The target is a CdiI immunity protein domain-containing protein from Erwiniaceae.

Target sequence (residues cited without a prefix): MDTDTSKPCEPDTVIIINFGQDCDLIDEDCDFSTLLYDYLKTATPFSLRQLLANLNEIENQDDGYEVILARYNGEFTPCRWDMTPSEWVSTVRALTVEYLISNGHSANFSEF

Starting antibody Fv (heavy chain H: and light chain L:, each numbered sequentially): VH: EVQLLESGGGLVQPGGSLRLSCAASGFTSGEYFESWVRQAPGKGLEWVSAIFDNGKLTYYADSVKGRFTISRDNSKNTLYLQMNSLRAEDTAVYYCARNEIETSSAFQLWGRGTLVTVSS VL: QSVLTQPPSVSAAPGQKVTISCSGSSSNIGNGLVSWYQQLPGTAPKLLIYDNNKRPSGIPDRFSGSKSGTSATLGITGLQTGDEADYYCGTRVFTDFSTVFGGGTKLTVL

This is the structural model for those sequences.
Amino acid sequence: MDTDTSKPCEPDTVIIINFGQDCDLIDEDCDFSTLLYDYLKTATPFSLRQLLANLNEIENQDDGYEVILARYNGEFTPCRWDMTPSEWVSTVRALTVEYLISNGHSANFSEF
Amino acid sequence: EVQLLESGGGLVQPGGSLRLSCAASGFTSGEYFESWVRQAPGKGLEWVSAIFDNGKLTYYADSVKGRFTISRDNSKNTLYLQMNSLRAEDTAVYYCARNEIETSSAFQLWGRGTLVTVSS
Amino acid sequence: QSVLTQPPSVSAAPGQKVTISCSGSSSNIGNGLVSWYQQLPGTAPKLLIYDNNKRPSGIPDRFSGSKSGTSATLGITGLQTGDEADYYCGTRVFTDFSTVFGGGTKLTVL
Repeated sequence: MDTDTSKPCEPDTVIIINFGQDCDLIDEDCDFSTLLYDYLKTATPFSLRQLLANLNEIENQDDGYEVILARYNGEFTPCRWDMTPSEWVSTVRALTVEYLISNGHSANFSEF
Repeated sequence: EVQLLESGGGLVQPGGSLRLSCAASGFTSGEYFESWVRQAPGKGLEWVSAIFDNGKLTYYADSVKGRFTISRDNSKNTLYLQMNSLRAEDTAVYYCARNEIETSSAFQLWGRGTLVTVSS
Repeated sequence: QSVLTQPPSVSAAPGQKVTISCSGSSSNIGNGLVSWYQQLPGTAPKLLIYDNNKRPSGIPDRFSGSKSGTSATLGITGLQTGDEADYYCGTRVFTDFSTVFGGGTKLTVL
């Protein structure tokens, strides 16, 4: 993942739509798990593995959290859920893995 | 191998408070949820609460919401359950249990349990 | 009572086969993976089956699991007196990340 927003990536939807300013249109209380589940239940296993690849890249780069903050220019606001950027990324990745496995799908993202 | 050990159970009057601890020993390389699961005498298992290993995502059964608080102290590798406004129906053996996320949502690890008795 | 329904008891002779059913709904078993736990008298639960039909290391292959629709089944063949225990099914509910259990089944080996 990089800062160039003209090249879409899978975190764009999750961050801007599900965890964006209008998240109360998805869940009145903007509950973290409810917002994430709304995304997970409509995404394909392929898209979810792509999300995992993007999040893994963020977690393994020295400046990965600076990249995610720069790409979304203030729309990425994990402090709204009392999380740091790294806590948000690790939480979303973990819940996405558990969702894929629990629905009988592979969480392997090596194809990306 | 990781082992879980609960402590802090005992006898308490209705309306009282108690804090349970679950100490984990051993190394965990992956991410996990930890839960409290209770079992009233002669009854079945009831899930009570869960927390993600970073302490930032918590869940509660409706029967305990507003009365119980789950937390972790990662410097001590210890899970807690603060139980307030205790009722007779909270009498149970309380187990801590863990699911390692990349393995399964099923509970792979269980402690030995600690008994909480709420009685006048 | 319990969210998942299990028979309260089952029994069979040593060497025989027994099955234990677990019935739920589309909101739990239908959208999730089933686990089974063995609780020997006076002990903590132990994971027997995860992800419907997988065995952890150390669980013999005479324990098996299956899921169909909103129901699951634990199968135990070659019954031994040491199998006498309570058995619980469980599943993660992904709308709120809770876990629900069956009421438990007491297995008696006669």

All structures and effects on binding here are computed predictions, not measurements.

Problem. In CDR-L3, L:Phe94 lies against target Tyr37, Glu98 and Ser102. Should L:F94S be considered a gain-of-binding variant?

Solution. No, predicted binding is neutral, and the starting design remains the baseline. Serine trades those contacts for Tyr99, while L:Leu33 reaches Gly104 and L:Phe97 reaches Glu98. These adjustments may offset the missing ring.

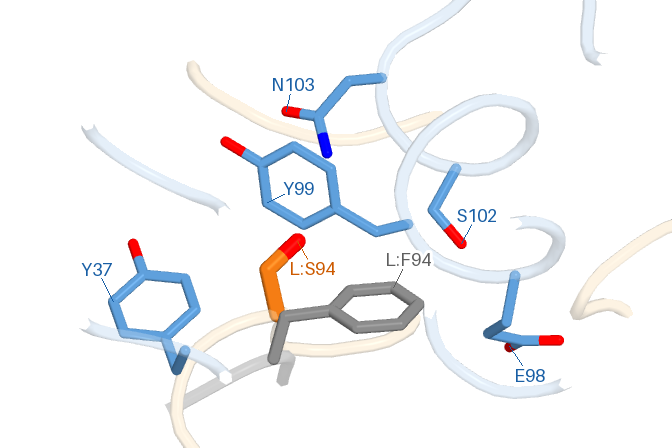
L:F94S near Tyr37, Glu98, Tyr99 and Ser102, with the old side chain gray, the new one orange and target residues blue. These views use one predicted model apiece and draw its polar contacts as dashes; the text counts only contacts that most of the models share.

Problem. H:Ile101 in CDR-H3 rests on the target's helical residues Ala94, Val97 and Glu98. Is the binder expected to attach better after H:I101V?

Solution. Yes, it is predicted to attach better, and this candidate becomes the baseline. Valine keeps the same partners, while H:Glu31 gains a hydrogen bond to Ser90 and H:Leu57 reaches Thr91. A shorter branched side chain plausibly seats more comfortably against the helix.

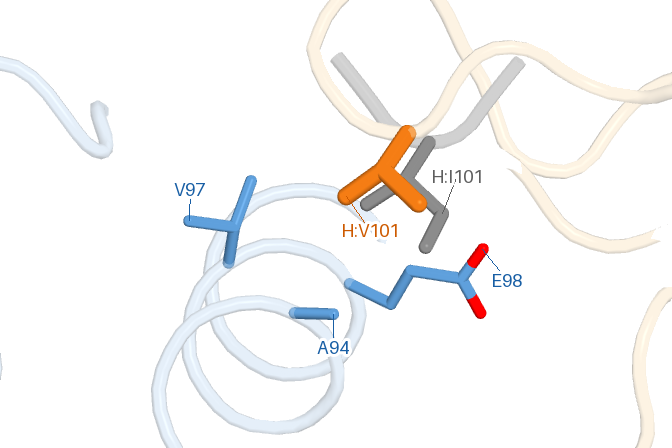
H:I101V beside Ala94, Val97 and Glu98.

Problem. H:Phe52 in CDR-H2 covers Ser90, Thr91 and Ala94, and H:Val101 touches Ala94, Val97 and Glu98. Is H:F52Q+H:V101F tolerated without loss of predicted affinity?

Solution. No, predicted affinity drops sharply, and the baseline stays. No reliable complex emerges, so new contacts cannot be read. Making one nonpolar contact polar and enlarging another could each disturb the fit.

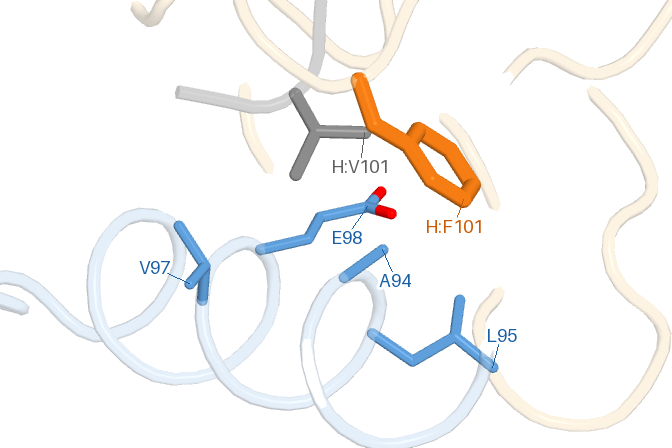
H:V101F with Ala94, Leu95, Val97 and Glu98.

Problem. H:Leu57 in CDR-H2 nestles against Phe32, Thr91 and Leu95, while L:Arg92 in CDR-L3 forms a salt bridge with Glu98. Does H:L57F+L:R92E count as a gain-of-binding variant?

Solution. No, it loses much of its predicted binding and is dropped. The model cannot place it with confidence. Glutamate might repel Glu98, and phenylalanine might crowd the leucine's site, but their effects cannot be separated.

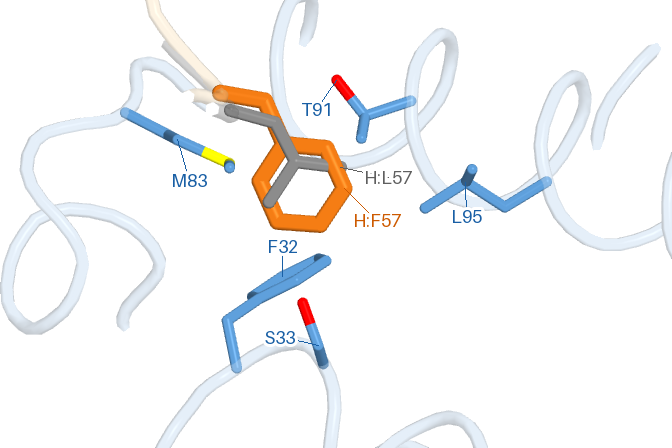
H:L57F among Phe32, Ser33, Met83, Thr91 and Leu95.

Problem. H:Glu31 in CDR-H1 hydrogen-bonds to Ser90 and pairs with Arg93, and H:Phe52 covers Ser90, Thr91 and Ala94. Does the modelled binder attach better after H:E31Y+H:F52E?

Solution. No, it is predicted to attach far less well, so the baseline holds. The binder shifts: H:Tyr31 hydrogen-bonds to Arg93 and touches Val97, while H:Glu52 takes over the salt bridge. Hydrogen bonds from H:Asn54 to Thr91 and from H:Lys56 to the Asp82 backbone disappear. The new polar contacts apparently cannot replace the original arrangement.

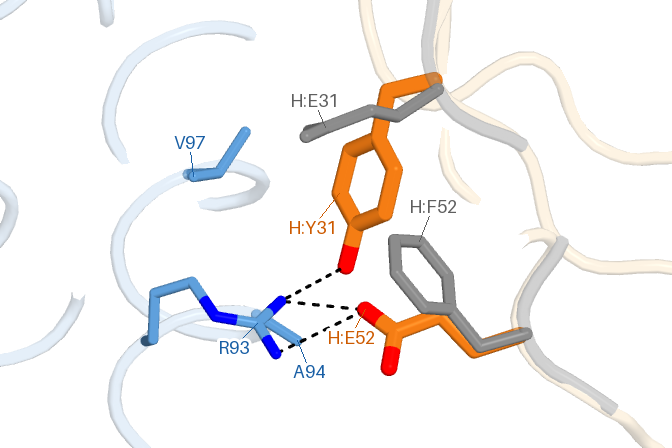
H:E31Y+H:F52E near Arg93, Ala94 and Val97, with the old binder laid onto the new pose.

Problem. L:Leu33 in CDR-L1 contacts Ile101 and Ser102, and L:Arg92 holds its salt bridge to Glu98. Is L:L33V+L:R92L tolerated without loss of predicted affinity?

Solution. Yes, and predicted affinity even improves, making this the baseline. L:Val33 sits against Ser102 with a backbone-to-backbone hydrogen bond, L:Leu92 only grazes Glu98 and Ser102, and H:Phe33 regains contact with Leu95. Smaller side chains may let the light chain approach more closely. Neither substitution earns the credit alone, but the salt bridge is dispensable here.

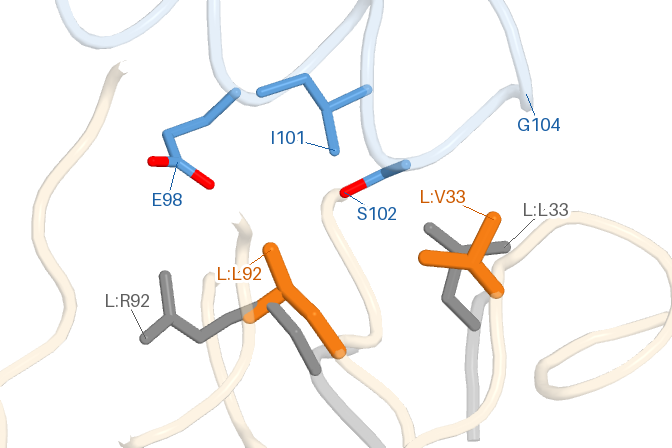
L:L33V+L:R92L beside Glu98, Ile101, Ser102 and Gly104.

Problem. L:Asn31 in CDR-L1 just brushes Ser102 and Asn103. Should L:N31S be considered a gain-of-binding variant?

Solution. No, computed binding is neutral, and the baseline is kept. Serine remains marginal, near Ser102. The backbone hydrogen bond of L:Val33 vanishes without evident cost, suggesting that it is not essential.

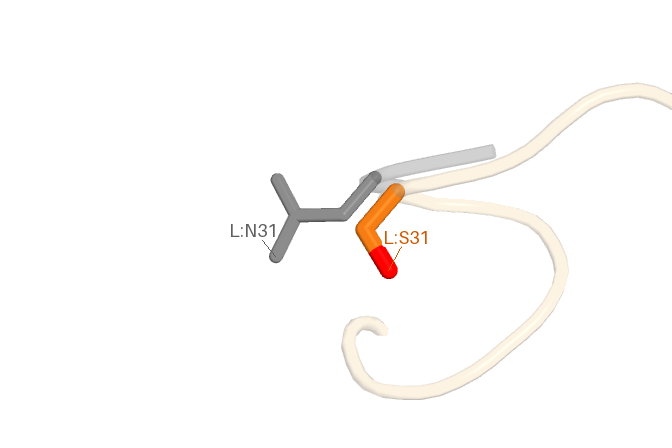
L:N31S, with no target residue close enough to be drawn.

Problem. L:Asp51 in CDR-L2 has only faint contact with Ile101, as L:Leu92 has with Glu98 and Ser102. Is attachment expected to improve after L:D51S+L:L92P?

Solution. No, the candidate is predicted to attach less well and is set aside. L:Ser51 stays peripheral and L:Pro92 meets Ser102, but L:Phe94 loses Leu95. Proline may distort CDR-L3 by restricting its backbone, though removing the aspartate could also matter.

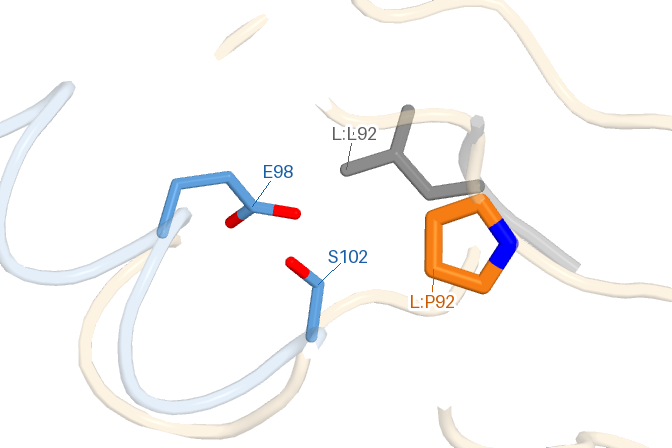
L:L92P next to Glu98 and Ser102.

Problem. H:Glu31 engages Ser90 and Arg93, though it lies near the like-charged Glu59. Also in CDR-H1, H:Phe33 lies over Ala94, Leu95 and Glu98. Is H:E31D+H:F33N tolerated without loss of predicted affinity?

Solution. No, the predicted loss is large, and the baseline stands. With no dependable pose, explanations are tentative: aspartate may fall short of Arg93, and asparagine would cover the helix's nonpolar surface poorly.

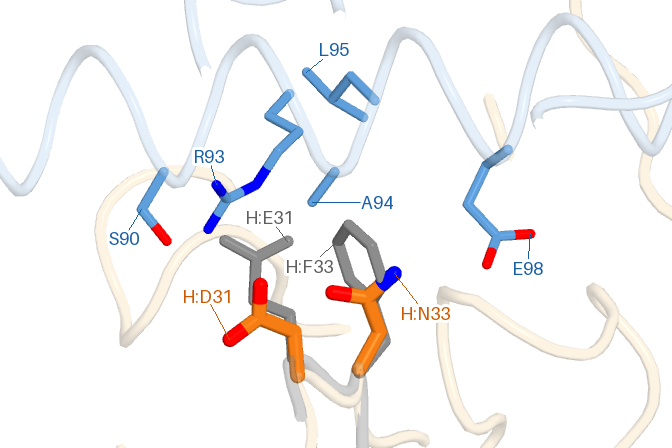
H:E31D+H:F33N near Ser90, Arg93, Ala94, Leu95 and Glu98, with the variant laid onto the earlier design's pose.

Problem. H:Val101 touches Ala94, Val97 and Glu98, and L:Val33 lies against Ser102, hydrogen-bonded through its backbone. Is H:V101I+L:V33L, which restores both starting residues, a gain-of-binding variant?

Solution. No, predicted binding falls steeply, so both valines stay. H:Ile101 keeps the same partners, while L:Leu33 exchanges Ser102 and the hydrogen bond for Ile101. These modest changes do not explain so large a drop, although its direction agrees with the earlier preference for H:Val101.

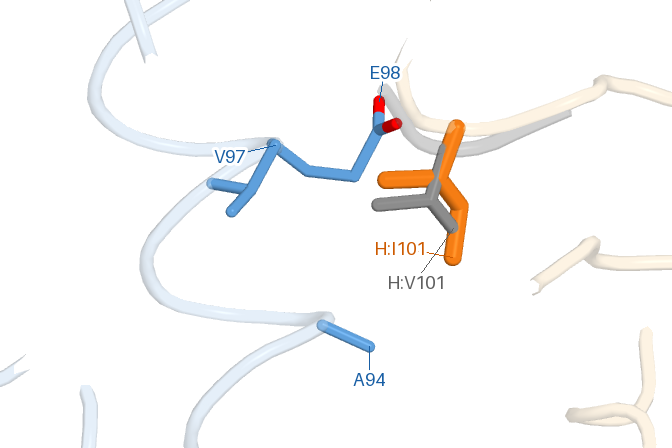
H:V101I against Ala94, Val97 and Glu98.

Problem. H:Val101 still occupies the patch formed by Ala94, Val97 and Glu98. Is the binder expected to attach better after H:V101F alone?

Solution. No, it is predicted to attach far less well, and valine is retained. The ring touches Ala94 and Glu98 but misses Val97. H:Glu31 and H:Phe52 both lose Ser90, and H:Phe33 loses Leu95. Phenylalanine probably props the neighboring loops off the helix, and it could by itself account for the loss with H:F52Q+H:V101F.

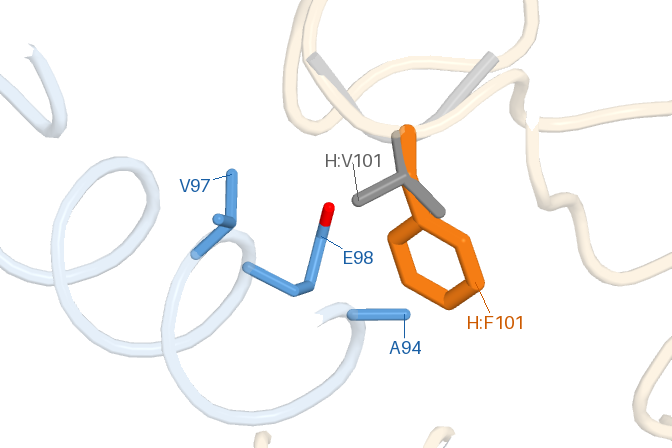
H:V101F against Ala94, Val97 and Glu98.

Problem. H:Tyr59 in CDR-H2 touches and hydrogen-bonds to Ser33, while L:Phe94 now spans Tyr37, Leu40, Leu95, Glu98 and Tyr99. Is H:Y59W+L:F94L tolerated without loss of predicted affinity?

Solution. Yes, it is tolerated with predicted affinity about unchanged, and the baseline remains. H:Trp59 keeps the hydrogen bond and adds Leu95, while L:Leu94 covers Tyr37, Tyr99 and Ser102. Gains and losses may cancel, or both positions may simply be permissive.

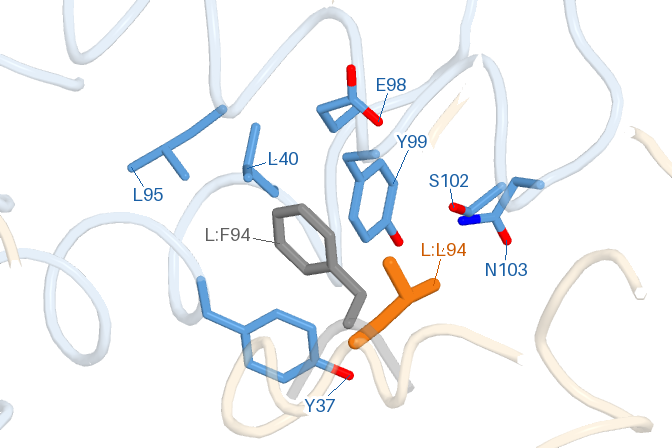
L:F94L among Tyr37, Leu40, Leu95, Glu98, Tyr99 and Ser102.

Problem. H:Glu102 in CDR-H3 scarcely reaches Val97 and Ile101, and L:Thr95 in CDR-L3 leans on Tyr37. Should H:E102W+L:T95K be considered a gain-of-binding variant?

Solution. Yes, it gains predicted binding and becomes the baseline. H:Trp102 spreads across Arg93, Val97 and the loop residue Ala107, while L:Lys95 keeps Tyr37. H:Glu31 also escapes its proximity to Glu59. The indole ring plausibly buries surface that glutamate leaves exposed, but lysine's contribution is not isolated.

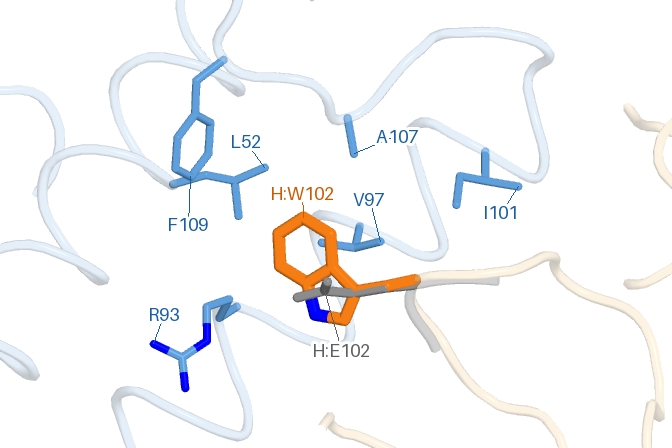
H:E102W near Arg93, Val97, Ile101 and Ala107.

Problem. H:Phe52 lies over Ser90, Thr91 and Ala94, and L:Asn31 skims Ser102 and Asn103. Does the modelled binder attach better after H:F52L+L:N31S?

Solution. No, predicted attachment is about as before, and neither substitution is kept. H:Leu52 holds Thr91 and Ala94 but loses Ser90, L:Ser31 stays marginal, and H:Lys56 switches its salt bridge from Glu87 to Asp82. Leucine seems to provide enough nonpolar cover.

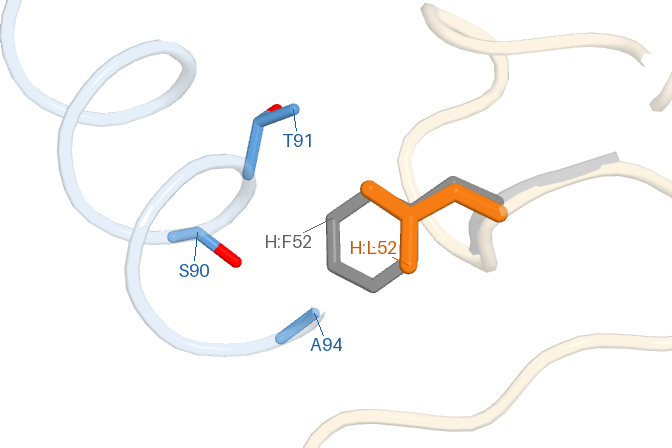
H:F52L beside Ser90, Thr91 and Ala94.

The best design carries H:I101V+H:E102W+L:L33V+L:R92L+L:T95K. It is predicted to bind far better than the start, with a confidently modelled interface.

Final sequences: VH: EVQLLESGGGLVQPGGSLRLSCAASGFTSGEYFESWVRQAPGKGLEWVSAIFDNGKLTYYADSVKGRFTISRDNSKNTLYLQMNSLRAEDTAVYYCARNEVWTSSAFQLWGRGTLVTVSS VL: QSVLTQPPSVSAAPGQKVTISCSGSSSNIGNGVVSWYQQLPGTAPKLLIYDNNKRPSGIPDRFSGSKSGTSATLGITGLQTGDEADYYCGTLVFKDFSTVFGGGTKLTVL

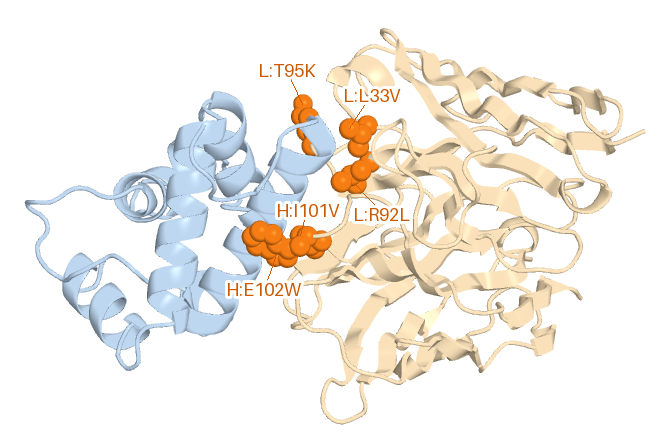
The whole final complex, with the target pale blue, the binder pale orange and side chains that differ from the start as orange spheres.

The predictions favor close, largely nonpolar coverage of the target helix from Ser90 to Ser102. The clearest preference is a small branched side chain at H:101, against Ala94, Val97 and Glu98. Next door, H:Trp102 has room to extend toward Arg93 and Ala107. H:Phe33, H:Leu57 and L:Phe97 surround Leu95, while phenylalanine or leucine at H:52 covers Thr91 and Ala94. L:Val33 with L:Leu92 is favored near Ser102, and H:Trp102 is likewise supported only as a pair, with L:Lys95.

The polar contacts retained are H:Glu31 with Arg93, H:Asn54 with Thr91, H:Lys56 with Asp82 and Glu87, and H:Tyr59 with Ser33. Positions L:31, L:94 and H:59 appear more forgiving.

The predictions argue most directly against bulk at H:101. They also disfavor polar residues at H:33 or H:52, replacing H:Glu31, phenylalanine at H:57, and glutamate or proline at L:92, although each of these is seen only alongside another substitution.